Substitutions in a nanobody directed at a clostridial TIGR04076 family protein

The target, a TIGR04076 family protein from Clostridia, had the sequence MARVIAEITEVRGSGQCSAGHRVGERFVFTQEKTPALCPWALGALLAPAAVLLNGGRFYWAEGDEPTLWACPDPDITVVFRLYREEE

The starting nanobody had the sequence QVQLQESGGGVVGPGGSLRLACAFSGRSFSSYVMAWFRQTPGEERDFVAAINKDGSSTSYGDFVEGRFTITRDNAKNTVNLQMNFLKPEDTADYYCAADIPVATFALKRYWGQGTQVTVSS

The predicted pose of the binder on its target:
Amino acid sequence: MARVIAEITEVRGSGQCSAGHRVGERFVFTQEKTPALCPWALGALLAPAAVLLNGGRFYWAEGDEPTLWACPDPDITVVFRLYREEE
Amino acid sequence: QVQLQESGGGVVGPGGSLRLACAFSGRSFSSYVMAWFRQTPGEERDFVAAINKDGSSTSYGDFVEGRFTITRDNAKNTVNLQMNFLKPEDTADYYCAADIPVATFALKRYWGQGTQVTVSS
């Protein structure tokens, strides 16, 4: 079964994400379950994760290249690398 | 359209310093978040530093430990990385990156060609 990986590659801003998210953490989306993310990051990632779970692609990405997505926190912005993985 | 060219890499002894530069070609440099990454062979690129559009906010990877400083000059379309107290572990290819939004929550990242930094005794 396919799954989508969201991996934190950087945290922008001075300070830490209030949800405690750190570089290197990985989160797994499947057709049945969402990972334990703060609600704001989850909101940012749900649509692109659903697109990837169903075999979709983004027009700015080349091939199966991971895409970058940022949570909406304007002060401490977490950047995720999102990609589909087959099991 | 967007092109990034790094310079300033080289060989330096432990404890030494280097200053990397990245020249941005293209429109609207001041609209990009700029960043540095580094890569050793066989590994993924590691985040080093980022600086927001107007330079008012910076962030650094944990391994930097206060040794590096990212700056930008929006009049000259450049970003710099001052690297002090260099360690052998800092040996890597250093890449400049430029980020701009392409959709809600999504970023497009452009990469430079890289510049090699070697820290040896």

The site on the target comprised strand residues (Glu7, Thr9 to Arg12, Leu68 to Ala70, Val79 and Arg81), loop residues (Gly13, Ser14, Arg22, Val23, Tyr59, Trp60, Cys71 and Pro72) and the helical Ala44. Residues were numbered sequentially along each chain, without an antibody numbering scheme. All structures and binding outcomes came from computation, and none was measured. Each design was built on the best so far, called the working design. Initially this was the starting nanobody, which could not be placed reliably on the target.

Binding was examined for the variant with F105N and L107D in CDR3, and the prediction was a loss relative to the working design. Two hydrophobic side chains had become polar, one of them charged. Neither binder had a dependable pose, so contacts could not explain the loss.

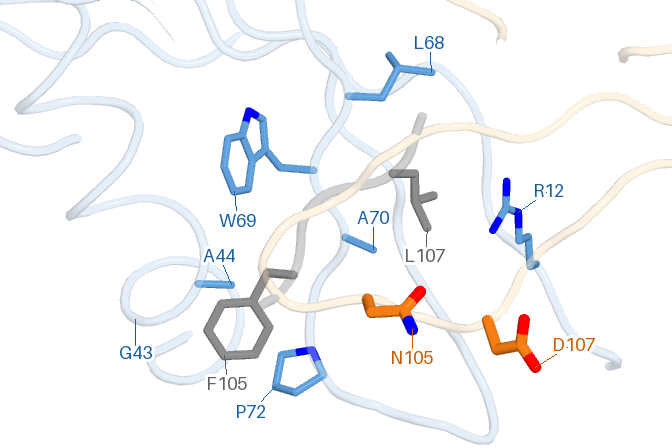
F105N and L107D near target Ala44, Leu68, Trp69 and Ala70, with old side chains in gray, new ones in orange and target residues in blue. In every panel, a dashed line is a polar contact in that particular model; the text goes by what most predictions agree on, which may be fewer bonds.

When the binder took on S57H in CDR2, its modelled engagement with the target was impaired. An imidazole ring replaced a small hydroxyl side chain, but the placement remained uncertain and offered no explanation.

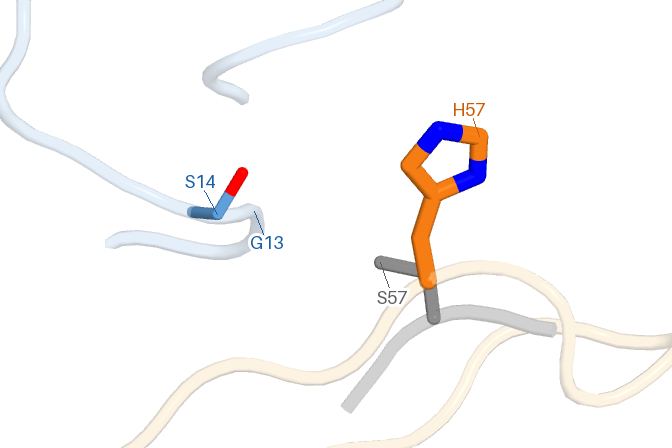
S57H with target Gly13 and Ser14.

With F105N alone, the complex was predicted to be less stable. Exchanging this aromatic CDR3 side chain for an amide was thus unfavorable in the starting sequence even with the binder's Leu107 intact. No contacts could be assigned.

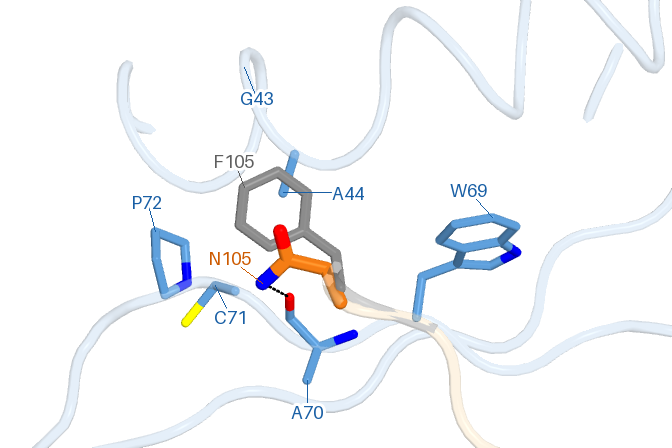
F105N with target Ala44, Trp69, Ala70 and Pro72.

V33G in CDR1 and R109A in CDR3 were evaluated together, and the result was a looser predicted binder. The pair removed a branched hydrophobic group and a positive charge. Without a settled pose, neither removal could be linked to the decline.

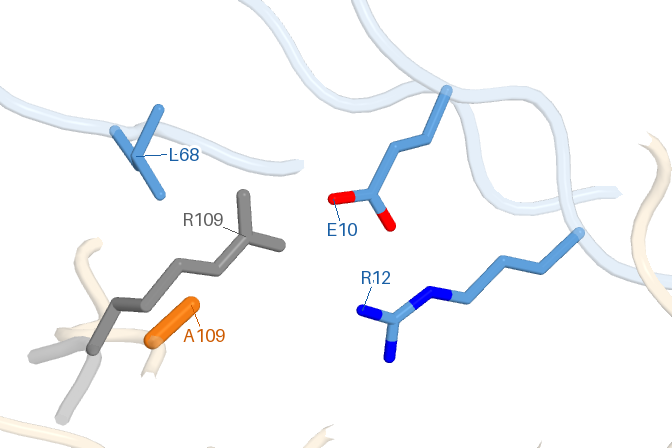
R109A with target Glu10, Arg12 and Leu68.

For the variant carrying F105Y and A106W, computed binding fell below that of the working design. These substitutions added a hydroxyl and a large indole ring at adjacent CDR3 positions, yet the extra aromatic surface produced no defined interface to interpret.

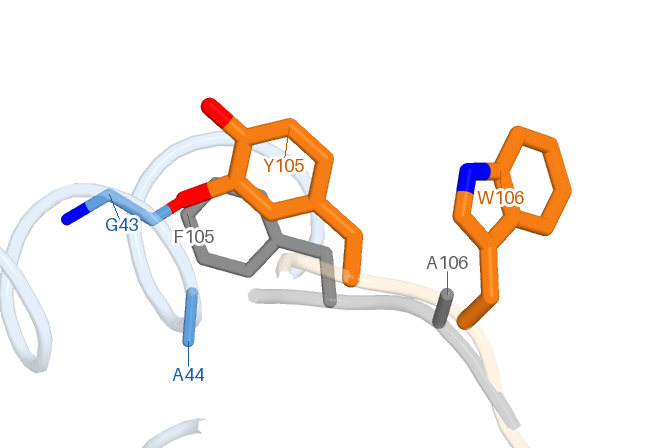
F105Y and A106W with target Gly43 and Ala44, the old binder laid onto the new pose.

Once the binder carried S59G in CDR2 and R109H in CDR3, its engagement was expected to weaken. One position lost its side chain, and the other exchanged a long cation for a shorter, mostly neutral ring. The pose was still unresolved, and the two effects could not be separated.

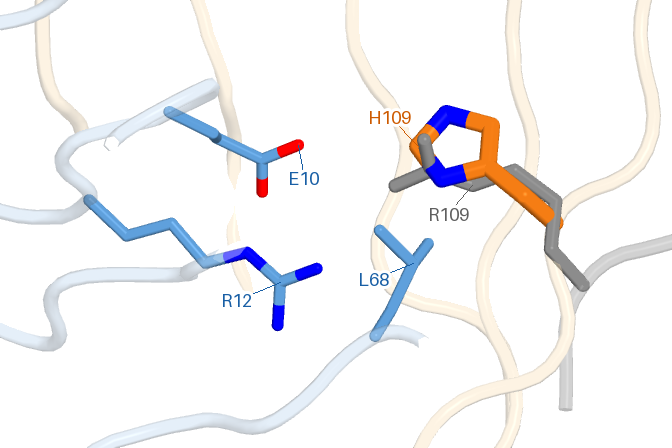
R109H with target Glu10, Arg12 and Leu68.

With D99T and F105N in CDR3, the modelled complex was more stable. A credible pose appeared where there had been none. The binder's Thr99 hydrogen-bonded to target Arg12, and its Asn105 formed a backbone-to-backbone hydrogen bond with target Ala70. Because F105N alone had been unfavorable, D99T evidently helped when Asn105 was present, although it was never tested by itself. A neutral hydroxyl may have suited Arg12 while avoiding repulsion from the target's nearby Glu10. Both substitutions were carried forward in the new working design.

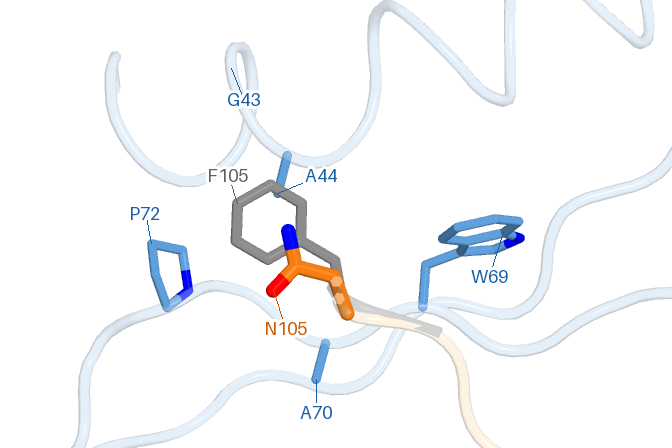
F105N with target Ala44, Trp69, Ala70 and Pro72.

V102F and N105M were evaluated in CDR3, and the resulting binder was predicted to be much looser. The binder's Val102 had rested against target Trp60 and hydrogen-bonded through its backbone to target Tyr59, while Asn105 had paired with target Ala70. The variant had no reliable pose. Either larger side chain might have disturbed this close approach of the loop.

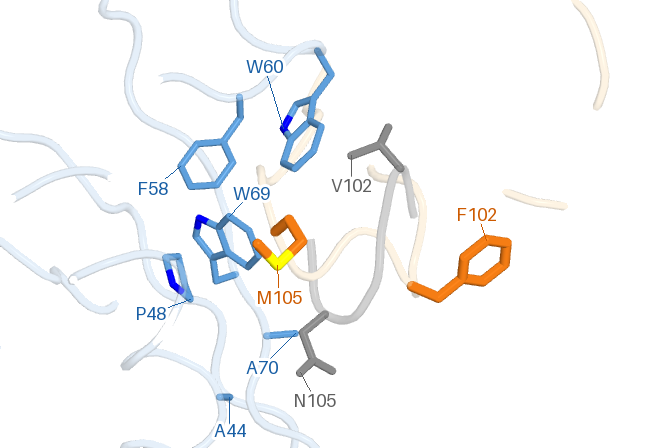
N105M and V102F with target Ala44, Trp60, Trp69 and Ala70, the variant laid onto the earlier design's pose.

Binding was next examined for R109Y, and the prediction was a large loss. In the working design, this CDR3 arginine formed a salt bridge with target Glu10, hydrogen-bonded to target Thr9 and lay against target Leu68. With tyrosine, the binder could no longer be placed with confidence. Tyrosine can pack and donate a hydrogen bond, so the missing charge and reach were the likeliest causes.

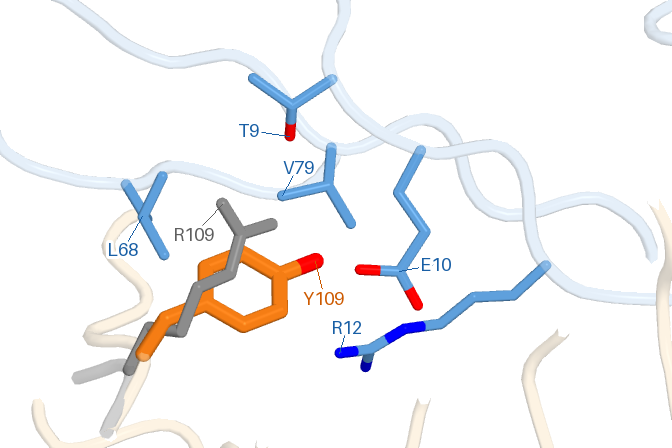
R109Y with target Thr9, Glu10, Arg12 and Leu68, the variant laid onto the earlier design's pose.

When the binder took on V33Y in CDR1 and T99S in CDR3, its computed engagement was severely impaired. Both original residues had met target Arg12, Val33 by packing and Thr99 by a hydrogen bond, and no clear pose survived their replacement. Tyrosine may have crowded the arginine, or serine may have held its hydroxyl less firmly in position than threonine did.

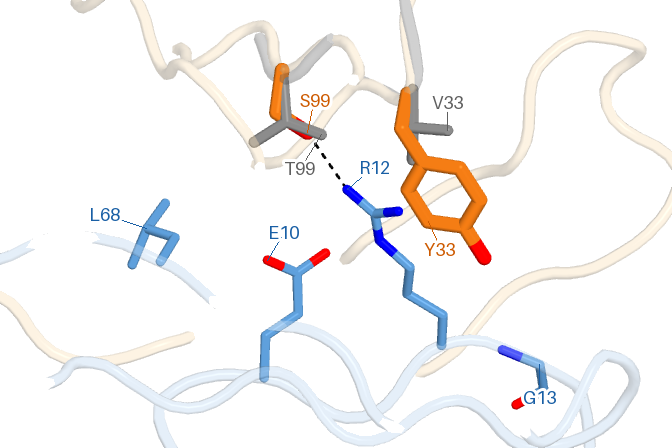
V33Y and T99S with target Glu10, Arg12, Gly13 and Leu68.

With N105V, the complex was expected to be far less stable, and its geometry became uncertain. The binder's Asn105 had bonded to target Ala70 through the backbone, which valine could in principle also do, so that contact alone did not explain the result. The small, polar asparagine may have supported the local CDR3 conformation in a way that a branched hydrocarbon could not.

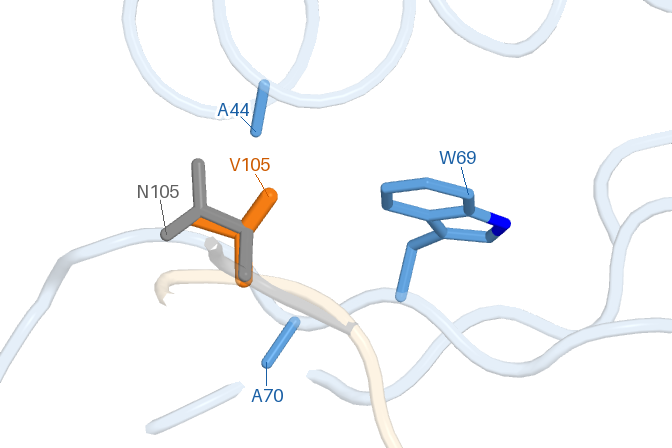
N105V with target Ala44, Trp69 and Ala70.

S57E in CDR2 and K108G in CDR3 together gave a much looser binder in the model, with no dependable placement. The binder's Ser57 had only grazed target Gly13 and Ser14, and its Lys108 had only brushed target Trp60. Such light contacts did not account for so large a loss. The shift toward negative charge or added flexibility in CDR3 may have contributed.

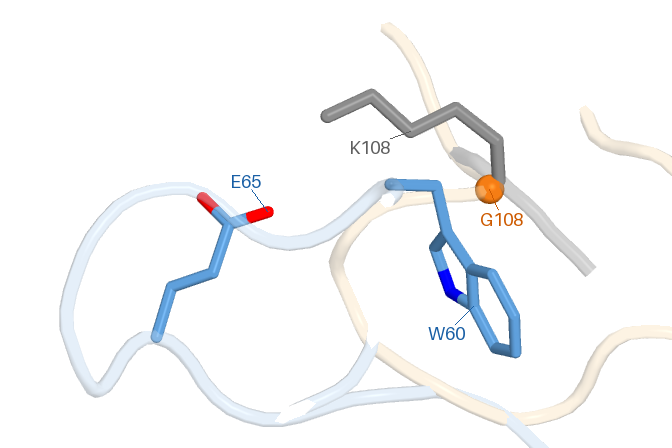
K108G with target Trp60 and Glu65, the variant laid onto the earlier design's pose.

For the variant with N105H and R109T, predicted binding dropped sharply. The pose was lost, and with it the backbone bond to target Ala70 and the arginine's contacts with target Thr9, Glu10 and Leu68. Threonine could not form the salt bridge, and histidine was bulkier than asparagine. Both positions had already proved sensitive individually, so either substitution could have been responsible.

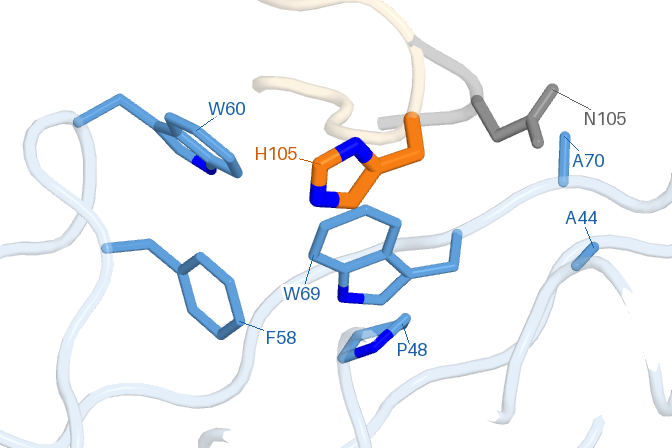
N105H with target Ala44, Trp60, Trp69 and Ala70, the variant laid onto the earlier design's pose.

Once the binder carried T58I in CDR2, its engagement was predicted to be greatly weakened. Thr58 had made only glancing contact with target Gly13 and Ser14, yet the isoleucine variant had no trustworthy pose. The contacts did not explain this, although the lost hydroxyl may have helped to shape CDR2.

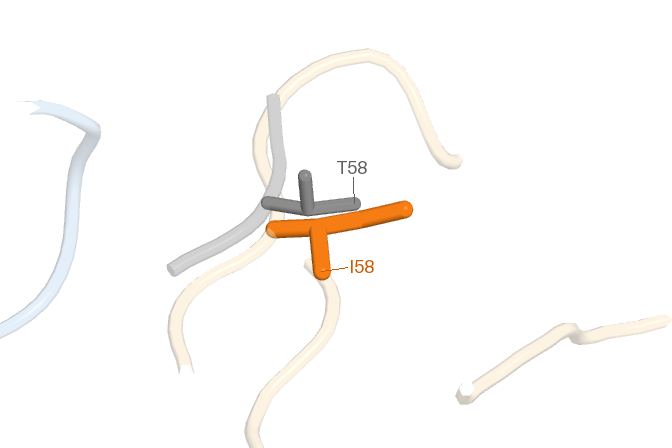
T58I, with no target residue close enough to be drawn.

With S59G in CDR2, the computed complex was more stable. The binder's Ser59 had hydrogen-bonded to the backbone of target Val11 and packed against target Arg12 and Gly13, whereas Gly59 made only faint contact with Val11 and Gly13. Elsewhere, however, the binder's framework Phe47 gained packing on target Val11, and its Thr58 gained a backbone-to-backbone hydrogen bond with target Ser14. Removing the side chain apparently let the neighboring residues settle closer, outweighing the lost bond. The earlier, unfavorable design containing S59G had also carried R109H and lacked Thr99 and Asn105. This time Gly59 entered the working design.

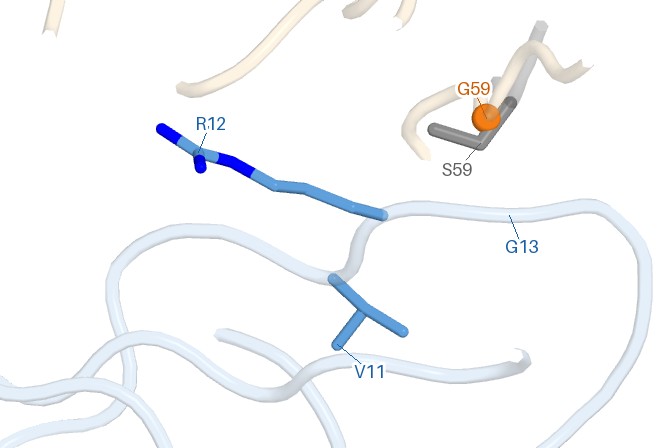
S59G with target Val11, Arg12 and Gly13.

A106R was evaluated in CDR3, and the outcome was a far looser predicted binder. Ala106 had packed against target Trp60 and Trp69, and the arginine variant could not be positioned reliably. Although arginine can stack on tryptophan, the space beside these rings probably accommodated only a small side chain.

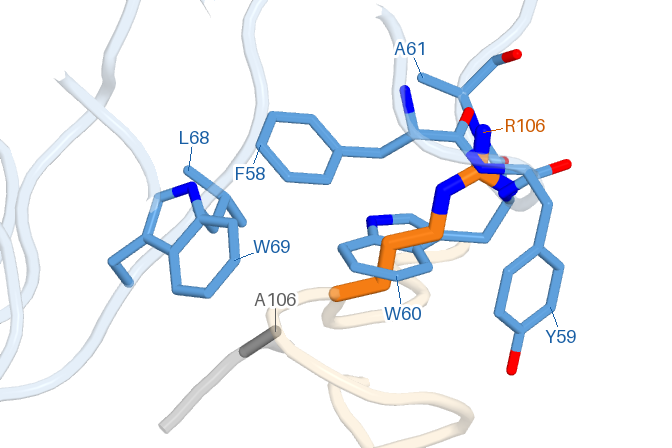
A106R with target Tyr59, Trp60, Leu68 and Trp69, the variant laid onto the earlier design's pose.

Binding was examined for A50T in CDR2 with I100E in CDR3, and the prediction was a gain over the working design. The binder's Ala50 had scarcely reached target Glu10 and Arg12, whereas Thr50 packed against both and hydrogen-bonded to Glu10. Position 100 made no persistent target contact as either isoleucine or glutamate. The contacts pointed toward Thr50, but the substitutions were not tested separately, and an indirect effect of Glu100 remained possible. Both were retained.

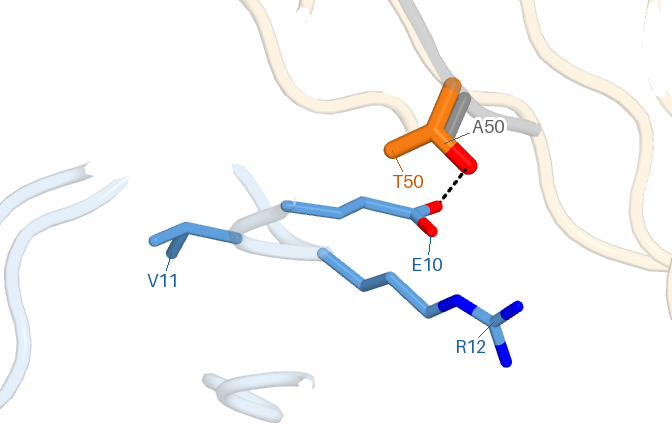
A50T with target Glu10, Val11 and Arg12.

The best design overall carried A50T, S59G, D99T, I100E and F105N. It was predicted to bind far better than the starting nanobody, although confidence in its interface was only moderate. Its sequence was QVQLQESGGGVVGPGGSLRLACAFSGRSFSSYVMAWFRQTPGEERDFVATINKDGSSTGYGDFVEGRFTITRDNAKNTVNLQMNFLKPEDTADYYCAATEPVATNALKRYWGQGTQVTVSS

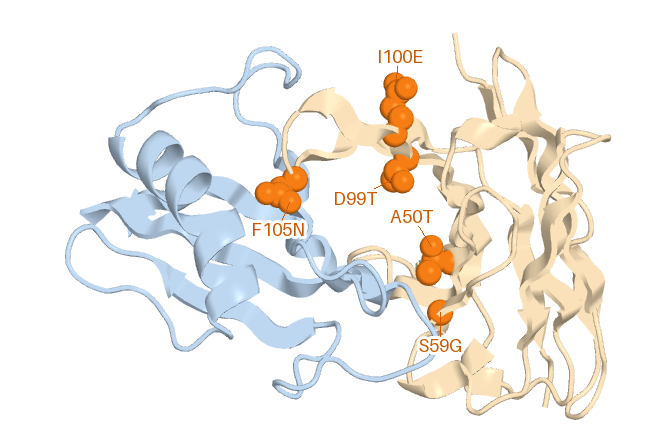
The whole final complex, with the target in pale blue, the binder in pale orange and side chains that differ from the start as orange spheres.

Around target Glu10 and Arg12, the predictions favored a long cation and compact neutral side chains on the binder. Arg109 supplied the salt bridge to Glu10, Thr50 and Thr99 hydrogen-bonded to Glu10 and Arg12 respectively, and Val33 packed on Arg12. Beside these, they favored glycine at binder position 59, with Thr58 pairing with the backbone of target Ser14 and Phe47 covering target Glu10, Val11 and Val23.

At target Trp60 and Trp69, the favored surface was small and hydrophobic: binder Val102, Ala103 and Ala106 all met Trp60, and Ala106 also met Trp69. Binder Leu107 paired with the backbone of target Leu68 and packed on Leu68 and Val79. Asparagine suited binder position 105 once Thr99 was present, and in the best design it packed on target Ala44 and bonded to the Ala70 backbone through both its own backbone and its side chain. The binder's framework added salt bridges from Asp62 to target Arg22 and from Glu44 to target Arg81, although Glu44 also lay near the like-charged target Glu7, and neither position was varied.

The predictions argued against replacing binder Arg109, putting a large side chain at position 106, or placing hydrophobic residues at positions 58 and 105 of the assembled interface. Less certainly, since they were tested only in pairs, aromatic rings at positions 33 and 102 were also disfavored. Overall, the models favored a binder that kept its side chains compact where it approached the target's backbone and tryptophans, and that offered a positive charge to the target's Glu10.